User: The target is an RNA-binding protein: MRDVPIRDEVIRLGQLLKYSGLVDSGTEAKHVLTEGLVQVNGEPESRRGRQLRAGDVVALKGDDEPVRITPCPT

The starting antibody Fv, with heavy (H:) and light (L:) chains each numbered sequentially, is: VH: QVQLQQSGPRLVRPSQTLSLTCAISGDSISARLNLWSWIRQSPSRGLEWLGRTYTFRRRANEYAVSVKSRITVNPDTSRNQFTLQLNSVTPEDTALYYCARESISSSKIGTGYWGQGTLVTVSS VL: QSALTQPASVSGSPGQSITISCTGTSSEVGDLEAVTWYQQHPDKAPKVLLYYVEDRPSGVSSRFSGSKSGNTASLTISGLQAEDQADYHCSSRTSNGDIVFGGGTKLTVL

The predicted pose of the binder on its target:
Amino acid sequence: MRDVPIRDEVIRLGQLLKYSGLVDSGTEAKHVLTEGLVQVNGEPESRRGRQLRAGDVVALKGDDEPVRITPCPT
Amino acid sequence: QVQLQQSGPRLVRPSQTLSLTCAISGDSISARLNLWSWIRQSPSRGLEWLGRTYTFRRRANEYAVSVKSRITVNPDTSRNQFTLQLNSVTPEDTALYYCARESISSSKIGTGYWGQGTLVTVSS
Amino acid sequence: QSALTQPASVSGSPGQSITISCTGTSSEVGDLEAVTWYQQHPDKAPKVLLYYVEDRPSGVSSRFSGSKSGNTASLTISGLQAEDQADYHCSSRTSNGDIVFGGGTKLTVL
């Protein structure tokens, strides 16, 4: 599990995938979502605009290092 | 250059297991965002996707609903290959079988590579 | 029957434009955002022409273009050439994660 701090209260899933380094670009984010490879809190998610908050966990299927969203340090 | 080389028996008896192997050269089965599929083609049903495997760091498999109870796709990273096993075959499983690599990485997307095809006949 | 419907055949003369349709027949294929088009010559494996409706791989001629409207995706071939005579297939991802193919379209170049 790798912690990823976010600046705002909310981040969209597409932004999180790129920001966290799970994908290399916005185009790859679209593709992994379209192919059904993304899970949020253990459930499949395909919506690029899904809002995420501290405590949410994002994973790519077949990847053993999920990302947990954390609050931004002061 | 990526090449997919298929091997396996061309004749299988009803109720037995159809087994095919797809050997990969020019790419790695564990390469990021590569999707390794089995597809078959028959005159009566056209192209049918059977399932796929992908390995980022752990194996993940997806299978078509129509064959989900009978199919297994196994990656073998040490031999850089993947296999199809289809159990309890009937004559309706007679088809030309293909393996394929698709990629959703930005540098490889749309560069689908297919094996040469293996015609498998299921007959007594 | 397939969740994607294609015409069984189309024909055109050299230099003309033709269009092949791929229509979703069930809600499982949704709005067709992941449509892939394949060209298949006799005794050959299918080859990708377009992916995600309209995106063209490197090395595919710009004579091949794609679009969609509603529940129908379209492949357009402009400047028809003899070597375009082949079978053409569409595919899409369903809501349950399957990939489904249309029945295929035979293109004859007259």

Expert: The structures and binding effects described here, however plausible, are predictions and not measurements.

User: Can H:I109K be regarded as beneficial for engaging the target?

Expert: No, it is predicted to be inconsequential. Like isoleucine, H:Lys109 rests against target His31, and it adds a salt bridge to target Glu35. However, H:Ile104 loses its own His31 contact, which may offset the gain. The starting design remains the current lead.

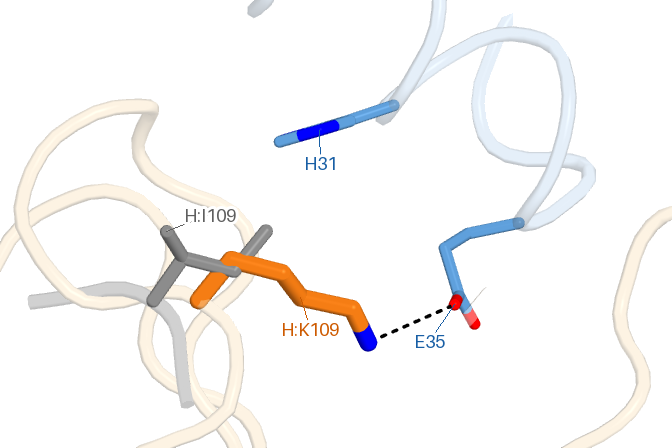
H:I109K beside His31 and Glu35, with the old side chain gray, the new one orange and target residues blue. In every panel, a dashed line is a polar contact in that particular model; some don't hold up in repeat predictions, and the text doesn't count them.

User: Is H:A60V likely to make the binder stickier?

Expert: Yes, it is predicted to be stickier and becomes the current lead. In CDR-H2, alanine sits against target Lys61, whereas valine only grazes Lys61 and Gly62. The benefit may be indirect, since H:Leu33 and H:Phe56 both gain contact with target Val32, although other contacts are lost.

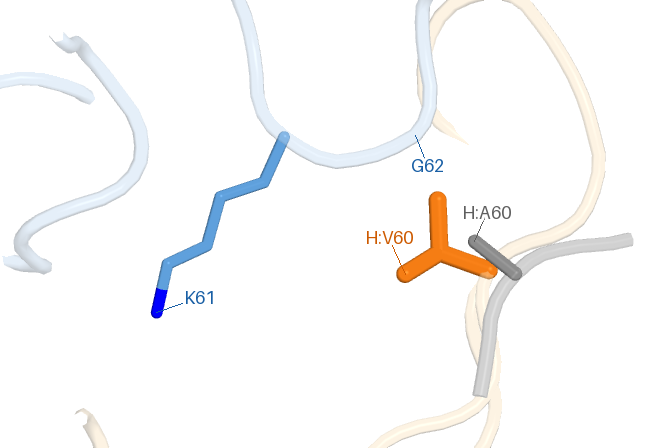
H:A60V near target Lys61 and Gly62, with the old binder overlaid on the new pose.

User: Is complex formation favoured or disfavoured by L:Y52W?

Expert: Disfavoured, in the predictions, so the edit is dropped. Tryptophan keeps this CDR-L2 tyrosine's contacts with target His31 and Thr34 and adds Lys30. The heavy chain loses contacts with target Val32 and Leu60, so the larger ring may disturb the fit elsewhere.

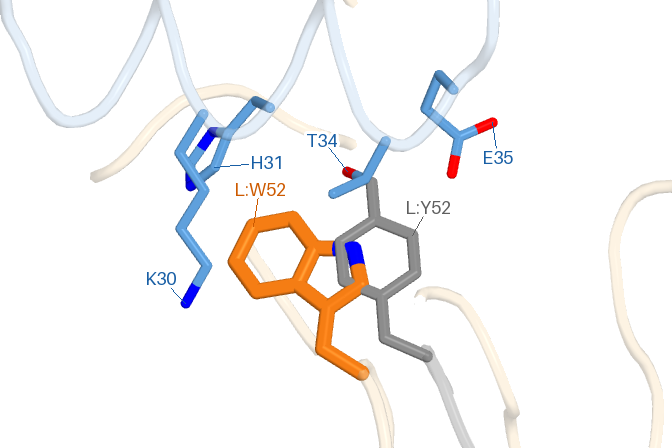
L:Y52W with target Lys30, His31, Thr34 and Glu35.

User: Could H:I109P cost the binder some grip?

Expert: No, the modelled grip stays as before, and so does the current lead. Proline gives up most of isoleucine's contact with target His31, suggesting that this CDR-H3 contact is dispensable.

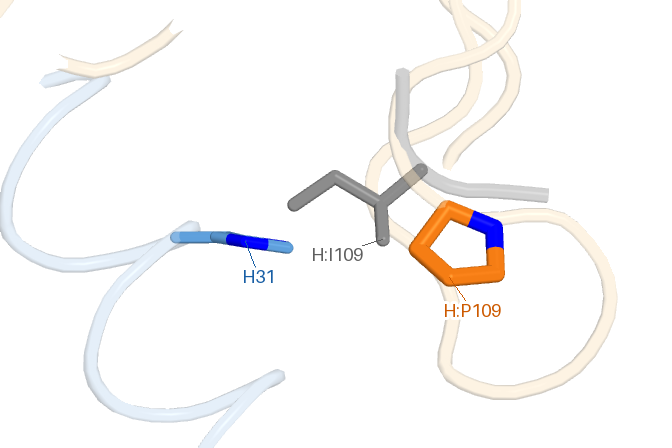
H:I109P near target His31, with the old binder overlaid on the new pose.

User: With H:F56R, does the binder become less sticky?

Expert: Yes, it is expected to be less sticky, so the current lead stands. In CDR-H2, phenylalanine lies against target Val32, Leu37 and Leu60. Arginine keeps Leu60, reaches Gly62 and pairs with Asp63, but here that apparently fails to repay the lost hydrophobic contacts.

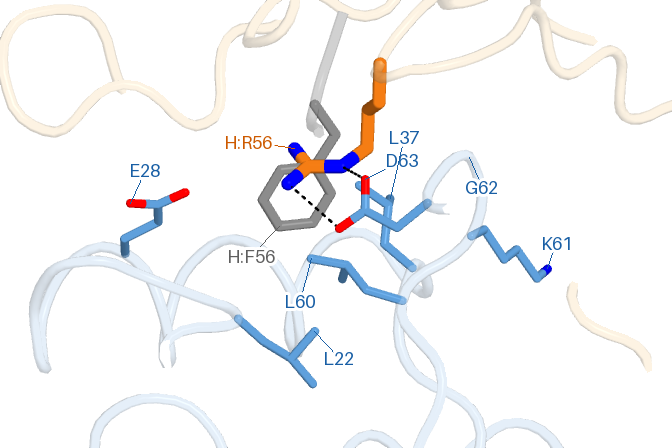
H:F56R with target residues including Leu37, Leu60, Gly62 and Asp63.

User: Can L:R93L with L:N96S be regarded as beneficial?

Expert: Yes, the pair benefits predicted binding and is carried forward. In CDR-L3, L:Leu93 trades arginine's hydrogen bond to the target Glu35 backbone for packing across Glu35 and Gly36. L:Ser96 brushes target Pro44, where asparagine has no steady contact. The pose shifts, bringing H:Leu35 onto target Leu37 and H:Tyr54 onto Lys61, while H:Arg32 loses its salt bridges to target Asp24 and Glu28. Neither edit can be credited alone.

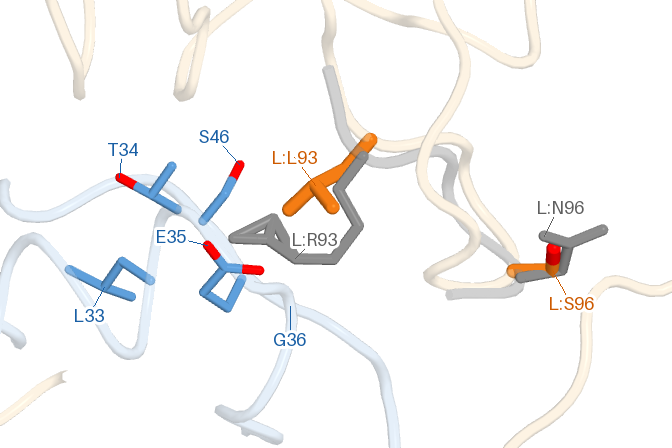
L:R93L and L:N96S with target Thr34, Glu35 and Gly36, the old binder overlaid on the new pose.

User: Is H:R52H likely to make the binder stickier?

Expert: No, it is predicted to be less sticky and is set aside. H:Arg52 in CDR-H2 holds target Glu35 through both a salt bridge and a hydrogen bond to its backbone. Histidine barely reaches Glu35 or Leu37, and is probably too short and too weakly charged to substitute.

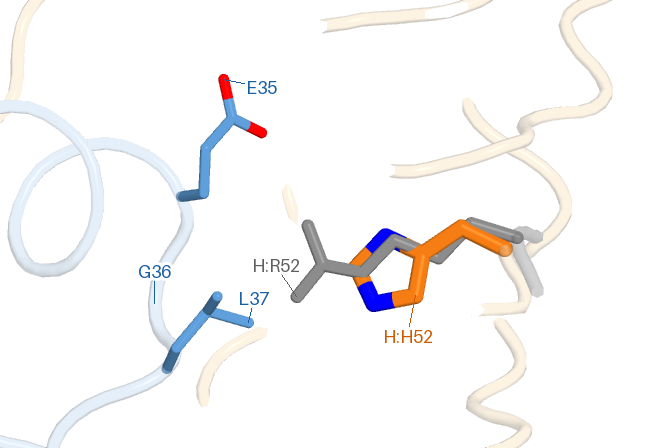
H:R52H with target Glu35, Gly36 and Leu37.

User: Does L:G97I favour or disfavour complex formation?

Expert: It is computed to disfavour it, so glycine stays. Isoleucine settles against target Gly36 and Pro44, whereas glycine only skims Pro44. These contacts do not explain the loss, though a branched residue might strain CDR-L3.

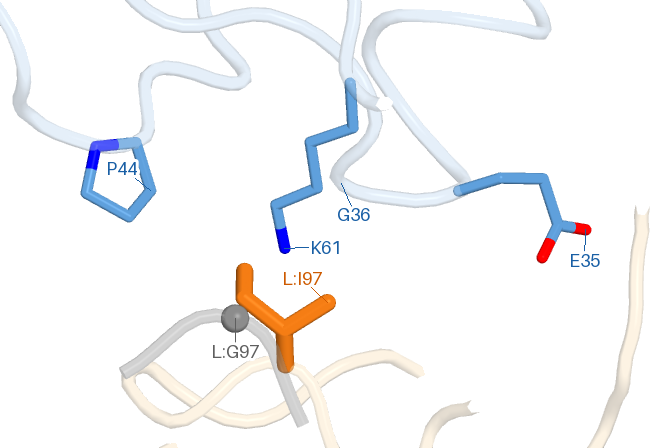
L:G97I with target Glu35, Gly36, Pro44 and Lys61.

User: Could L:Y52N cost the binder some grip?

Expert: Yes, the predicted grip loosens greatly, and the edit is discarded. In the current lead's pose, L:Tyr52 lies against target Lys30 and Arg48 and hydrogen-bonds to the backbones of Ser46 and Arg48. The smaller asparagine loses all of this and merely grazes target Thr34.

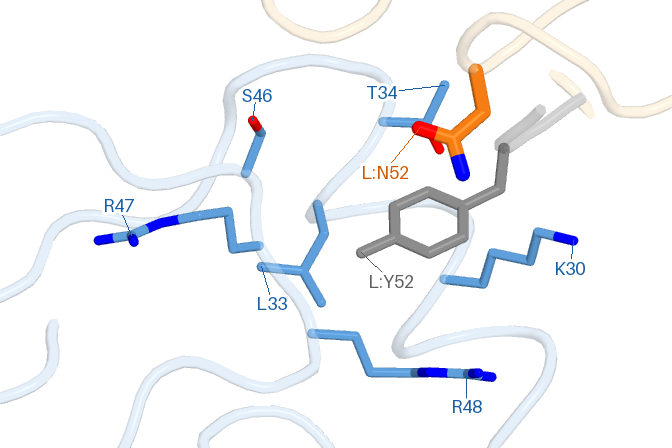
L:Y52N with target residues including Lys30, Thr34, Ser46 and Arg48.

User: With H:Y54E, does the binder become less sticky?

Expert: Yes, far less sticky by prediction, so tyrosine stays. This CDR-H2 ring rests on target Leu37 and Lys61. The candidate has no reliable pose, so its contacts are unknown, but a carboxylate is plausibly a poor partner for that leucine, even with a lysine nearby.

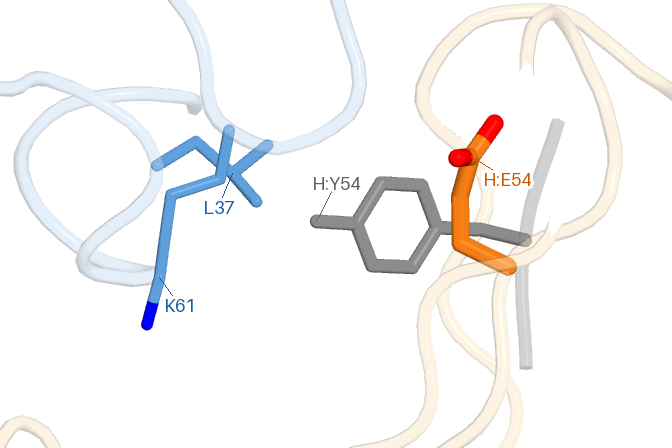
H:Y54E with target Leu37 and Lys61.

User: Can L:Y52F be regarded as beneficial?

Expert: No, it is highly detrimental to modelled binding and is not kept. Phenylalanine lacks only the hydroxyl, yet it loses the hydrogen bonds to target Ser46 and Arg48 and lies on Thr34 instead of Lys30 and Arg48. Together with the tryptophan and asparagine results, this suggests that the site needs both tyrosine's shape and its hydroxyl.

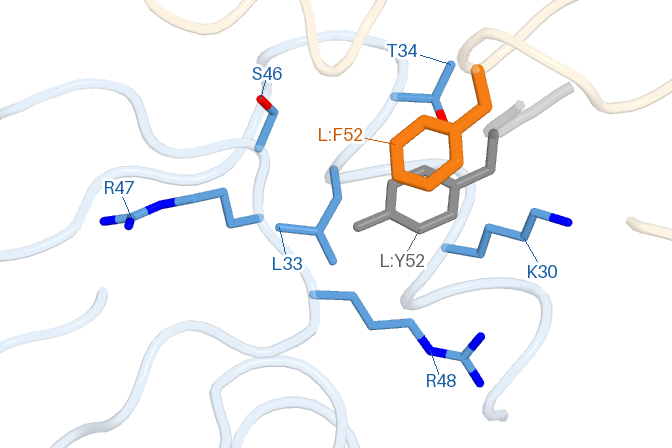
L:Y52F with target residues including Lys30, Thr34, Ser46 and Arg48.

User: Are H:R57L, H:V60L and H:S106G together likely to make the binder stickier?

Expert: No, it is expected to be much less sticky, and none is retained. H:Leu57 stays beside target Gly62 and Asp63 but loses arginine's backbone hydrogen bond to Gly62 and salt bridges to Asp63 and Glu65. H:Gly106 loses serine's hydrogen bond to target Ser25, while H:Leu60 makes fuller contact with Lys61. The lost polar interactions may be responsible, but the edits cannot be separated.

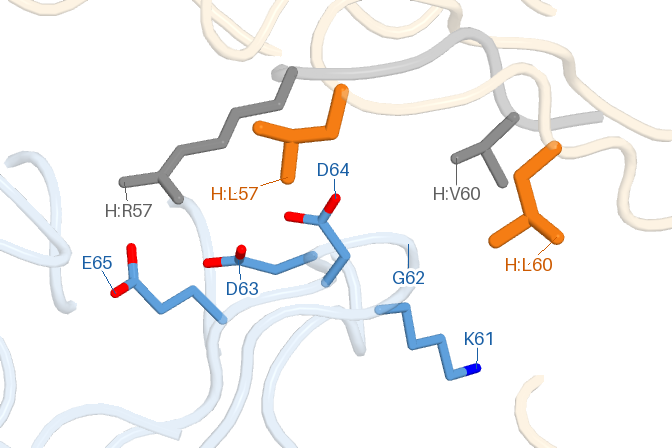
H:R57L and H:V60L with target Lys61 through Glu65.

User: Is complex formation favoured or disfavoured by H:I109G?

Expert: Favoured in the predictions, making this candidate the current lead. Isoleucine's packing against target Thr27 and His31 nearly vanishes, but H:Ile104 gains target Leu37 and L:Tyr52 gains target Leu33. Since lysine and proline make little difference in earlier leads, glycine's flexibility or minimal size may be what lets these residues settle.

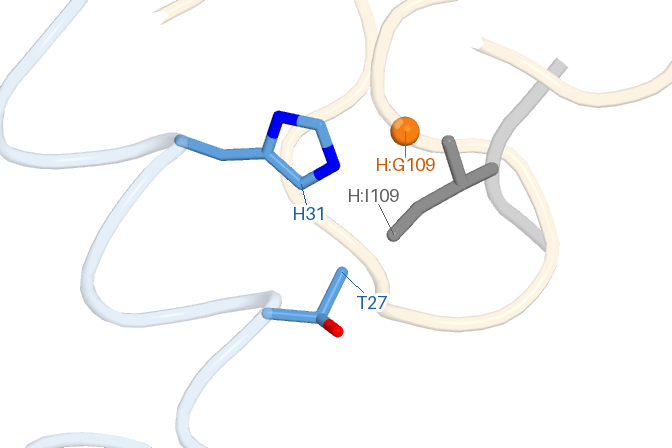
H:I109G with target Thr27 and His31.

User: Could H:R52Y with H:F56E cost the binder some grip?

Expert: Yes, the computed grip loosens sharply, so both are dropped. H:Tyr52 touches target Leu37 but gives up arginine's bonds to Glu35. H:Glu56 keeps target Gly62 but loses Leu37 and Leu60, and brings negative charge near an acidic loop. Either edit could contribute.

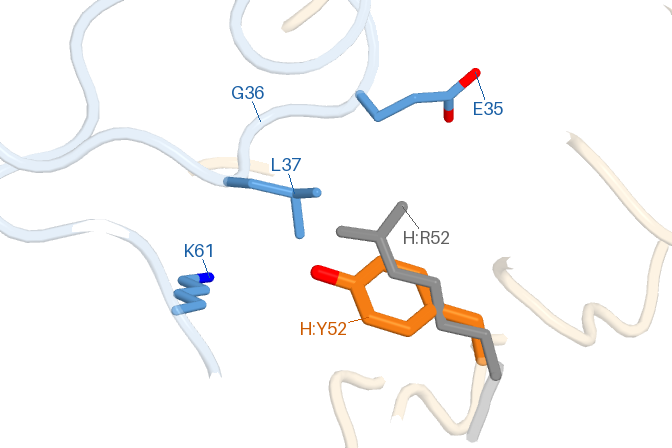
H:R52Y with target Glu35, Gly36, Leu37 and Lys61.

User: With H:F56R, H:R57S and H:E102T, does the binder become less sticky?

Expert: No, it is predicted to become stickier, and this candidate is now the current lead. H:Arg56 exchanges contacts with target Leu37 and Leu60 for a salt bridge to Asp63, which H:Arg32 also gains. H:Ser57 gives up its predecessor's bridge to Asp63, keeps the backbone bond to Gly62 and fits against Asp63 and Asp64. In CDR-H3, H:Thr102 touches target Glu35, replacing a glutamate that probably repels it. H:F56R alone fares worse in an earlier lead, so its effect may depend on context, or the other edits may outweigh it.

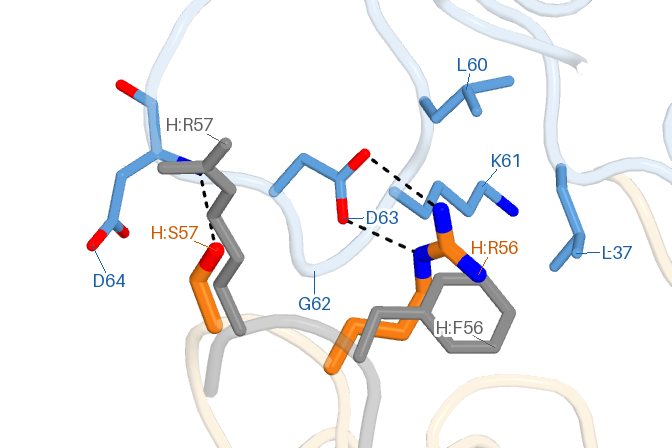
H:F56R and H:R57S with target Leu37 and Leu60 through Asp64.

User: Can H:S57R with L:L93R be regarded as beneficial?

Expert: No, restoring these arginines is predicted to be strongly detrimental, so the current lead stands. H:Arg57 loses serine's contact with target Asp64 and forms no salt bridge. L:Arg93 leaves target Gly36 but pairs with Glu35 and hydrogen-bonds to the Thr34 and Glu35 backbones. Losses elsewhere may outweigh this: H:Arg32, H:Leu35 and L:Tyr52 lose interactions with target Asp63, Leu37 and Leu33, respectively.

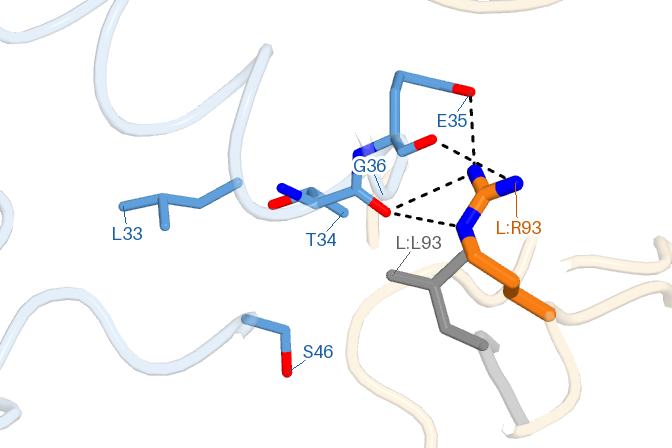
L:L93R with target Leu33 through Gly36 and Ser46.

User: Are H:I29V, H:L33Y and L:P57A together likely to make the binder stickier?

Expert: No, predicted binding is about unchanged, and they are not adopted. Neither H:Val29 in CDR-H1 nor L:Ala57 in CDR-L2 has steady target contact, just like the residues they replace. H:Tyr33 only brushes target Asp24 and Glu28, much as leucine brushes Glu28.

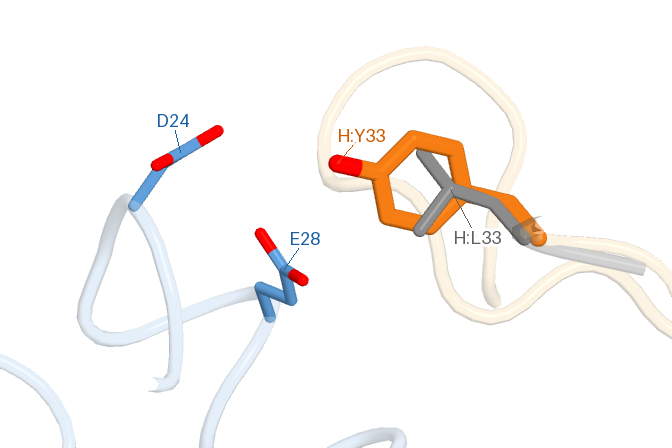
H:L33Y with target Asp24 and Glu28.

User: Which design is best overall?

Expert: The one carrying H:F56R, H:R57S, H:A60V, H:E102T, H:I109G, L:R93L and L:N96S. It is predicted to bind far better than the start, with a confidently modelled interface.

Its sequence is: VH: QVQLQQSGPRLVRPSQTLSLTCAISGDSISARLNLWSWIRQSPSRGLEWLGRTYTRSRRVNEYAVSVKSRITVNPDTSRNQFTLQLNSVTPEDTALYYCARTSISSSKGGTGYWGQGTLVTVSS VL: QSALTQPASVSGSPGQSITISCTGTSSEVGDLEAVTWYQQHPDKAPKVLLYYVEDRPSGVSSRFSGSKSGNTASLTISGLQAEDQADYHCSSLTSSGDIVFGGGTKLTVL

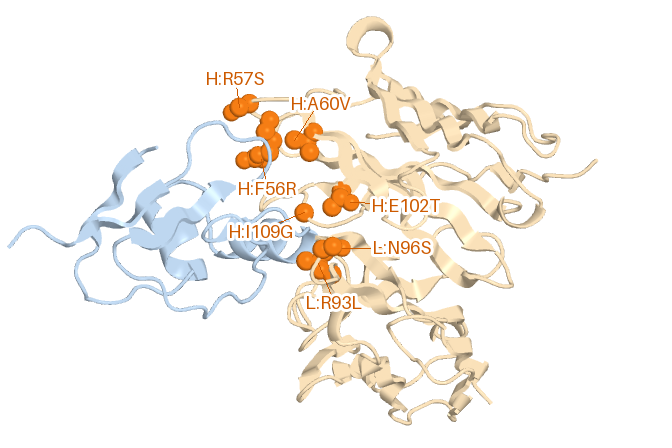
The final complex, with the target pale blue, the binder pale orange and side chains that differ from the start as orange spheres.

User: What does this target want from a binder?

Expert: The predictions favour L:Tyr52, with its ring against target Lys30 and Arg48 and its hydroxyl available to the nearby backbone; H:Tyr54, offering an aromatic surface to target Leu37 and Lys61; and the long, positive H:Arg52 at target Glu35.

Around that glutamate, they favour uncharged packing from L:Leu93 and H:Thr102, although both are tested only in combinations. The target's acidic Gly62 to Asp64 loop is met by positive H:Arg32, H:Arg56 and H:Arg58, with backbone hydrogen bonds from H:Ser57 and H:Arg58. Hydrophobic H:Ile104 covers target His31, Val32 and Leu37, while H:Val60 and H:Gly109 seem to help indirectly.

The predictions argue against replacing either key tyrosine or H:Arg52, adding acidic residues to CDR-H2, putting a bulky branched residue in place of L:Gly97, or restoring H:Arg57 and L:Arg93 together. They also suggest that a new salt bridge is worth little if it costs packing elsewhere.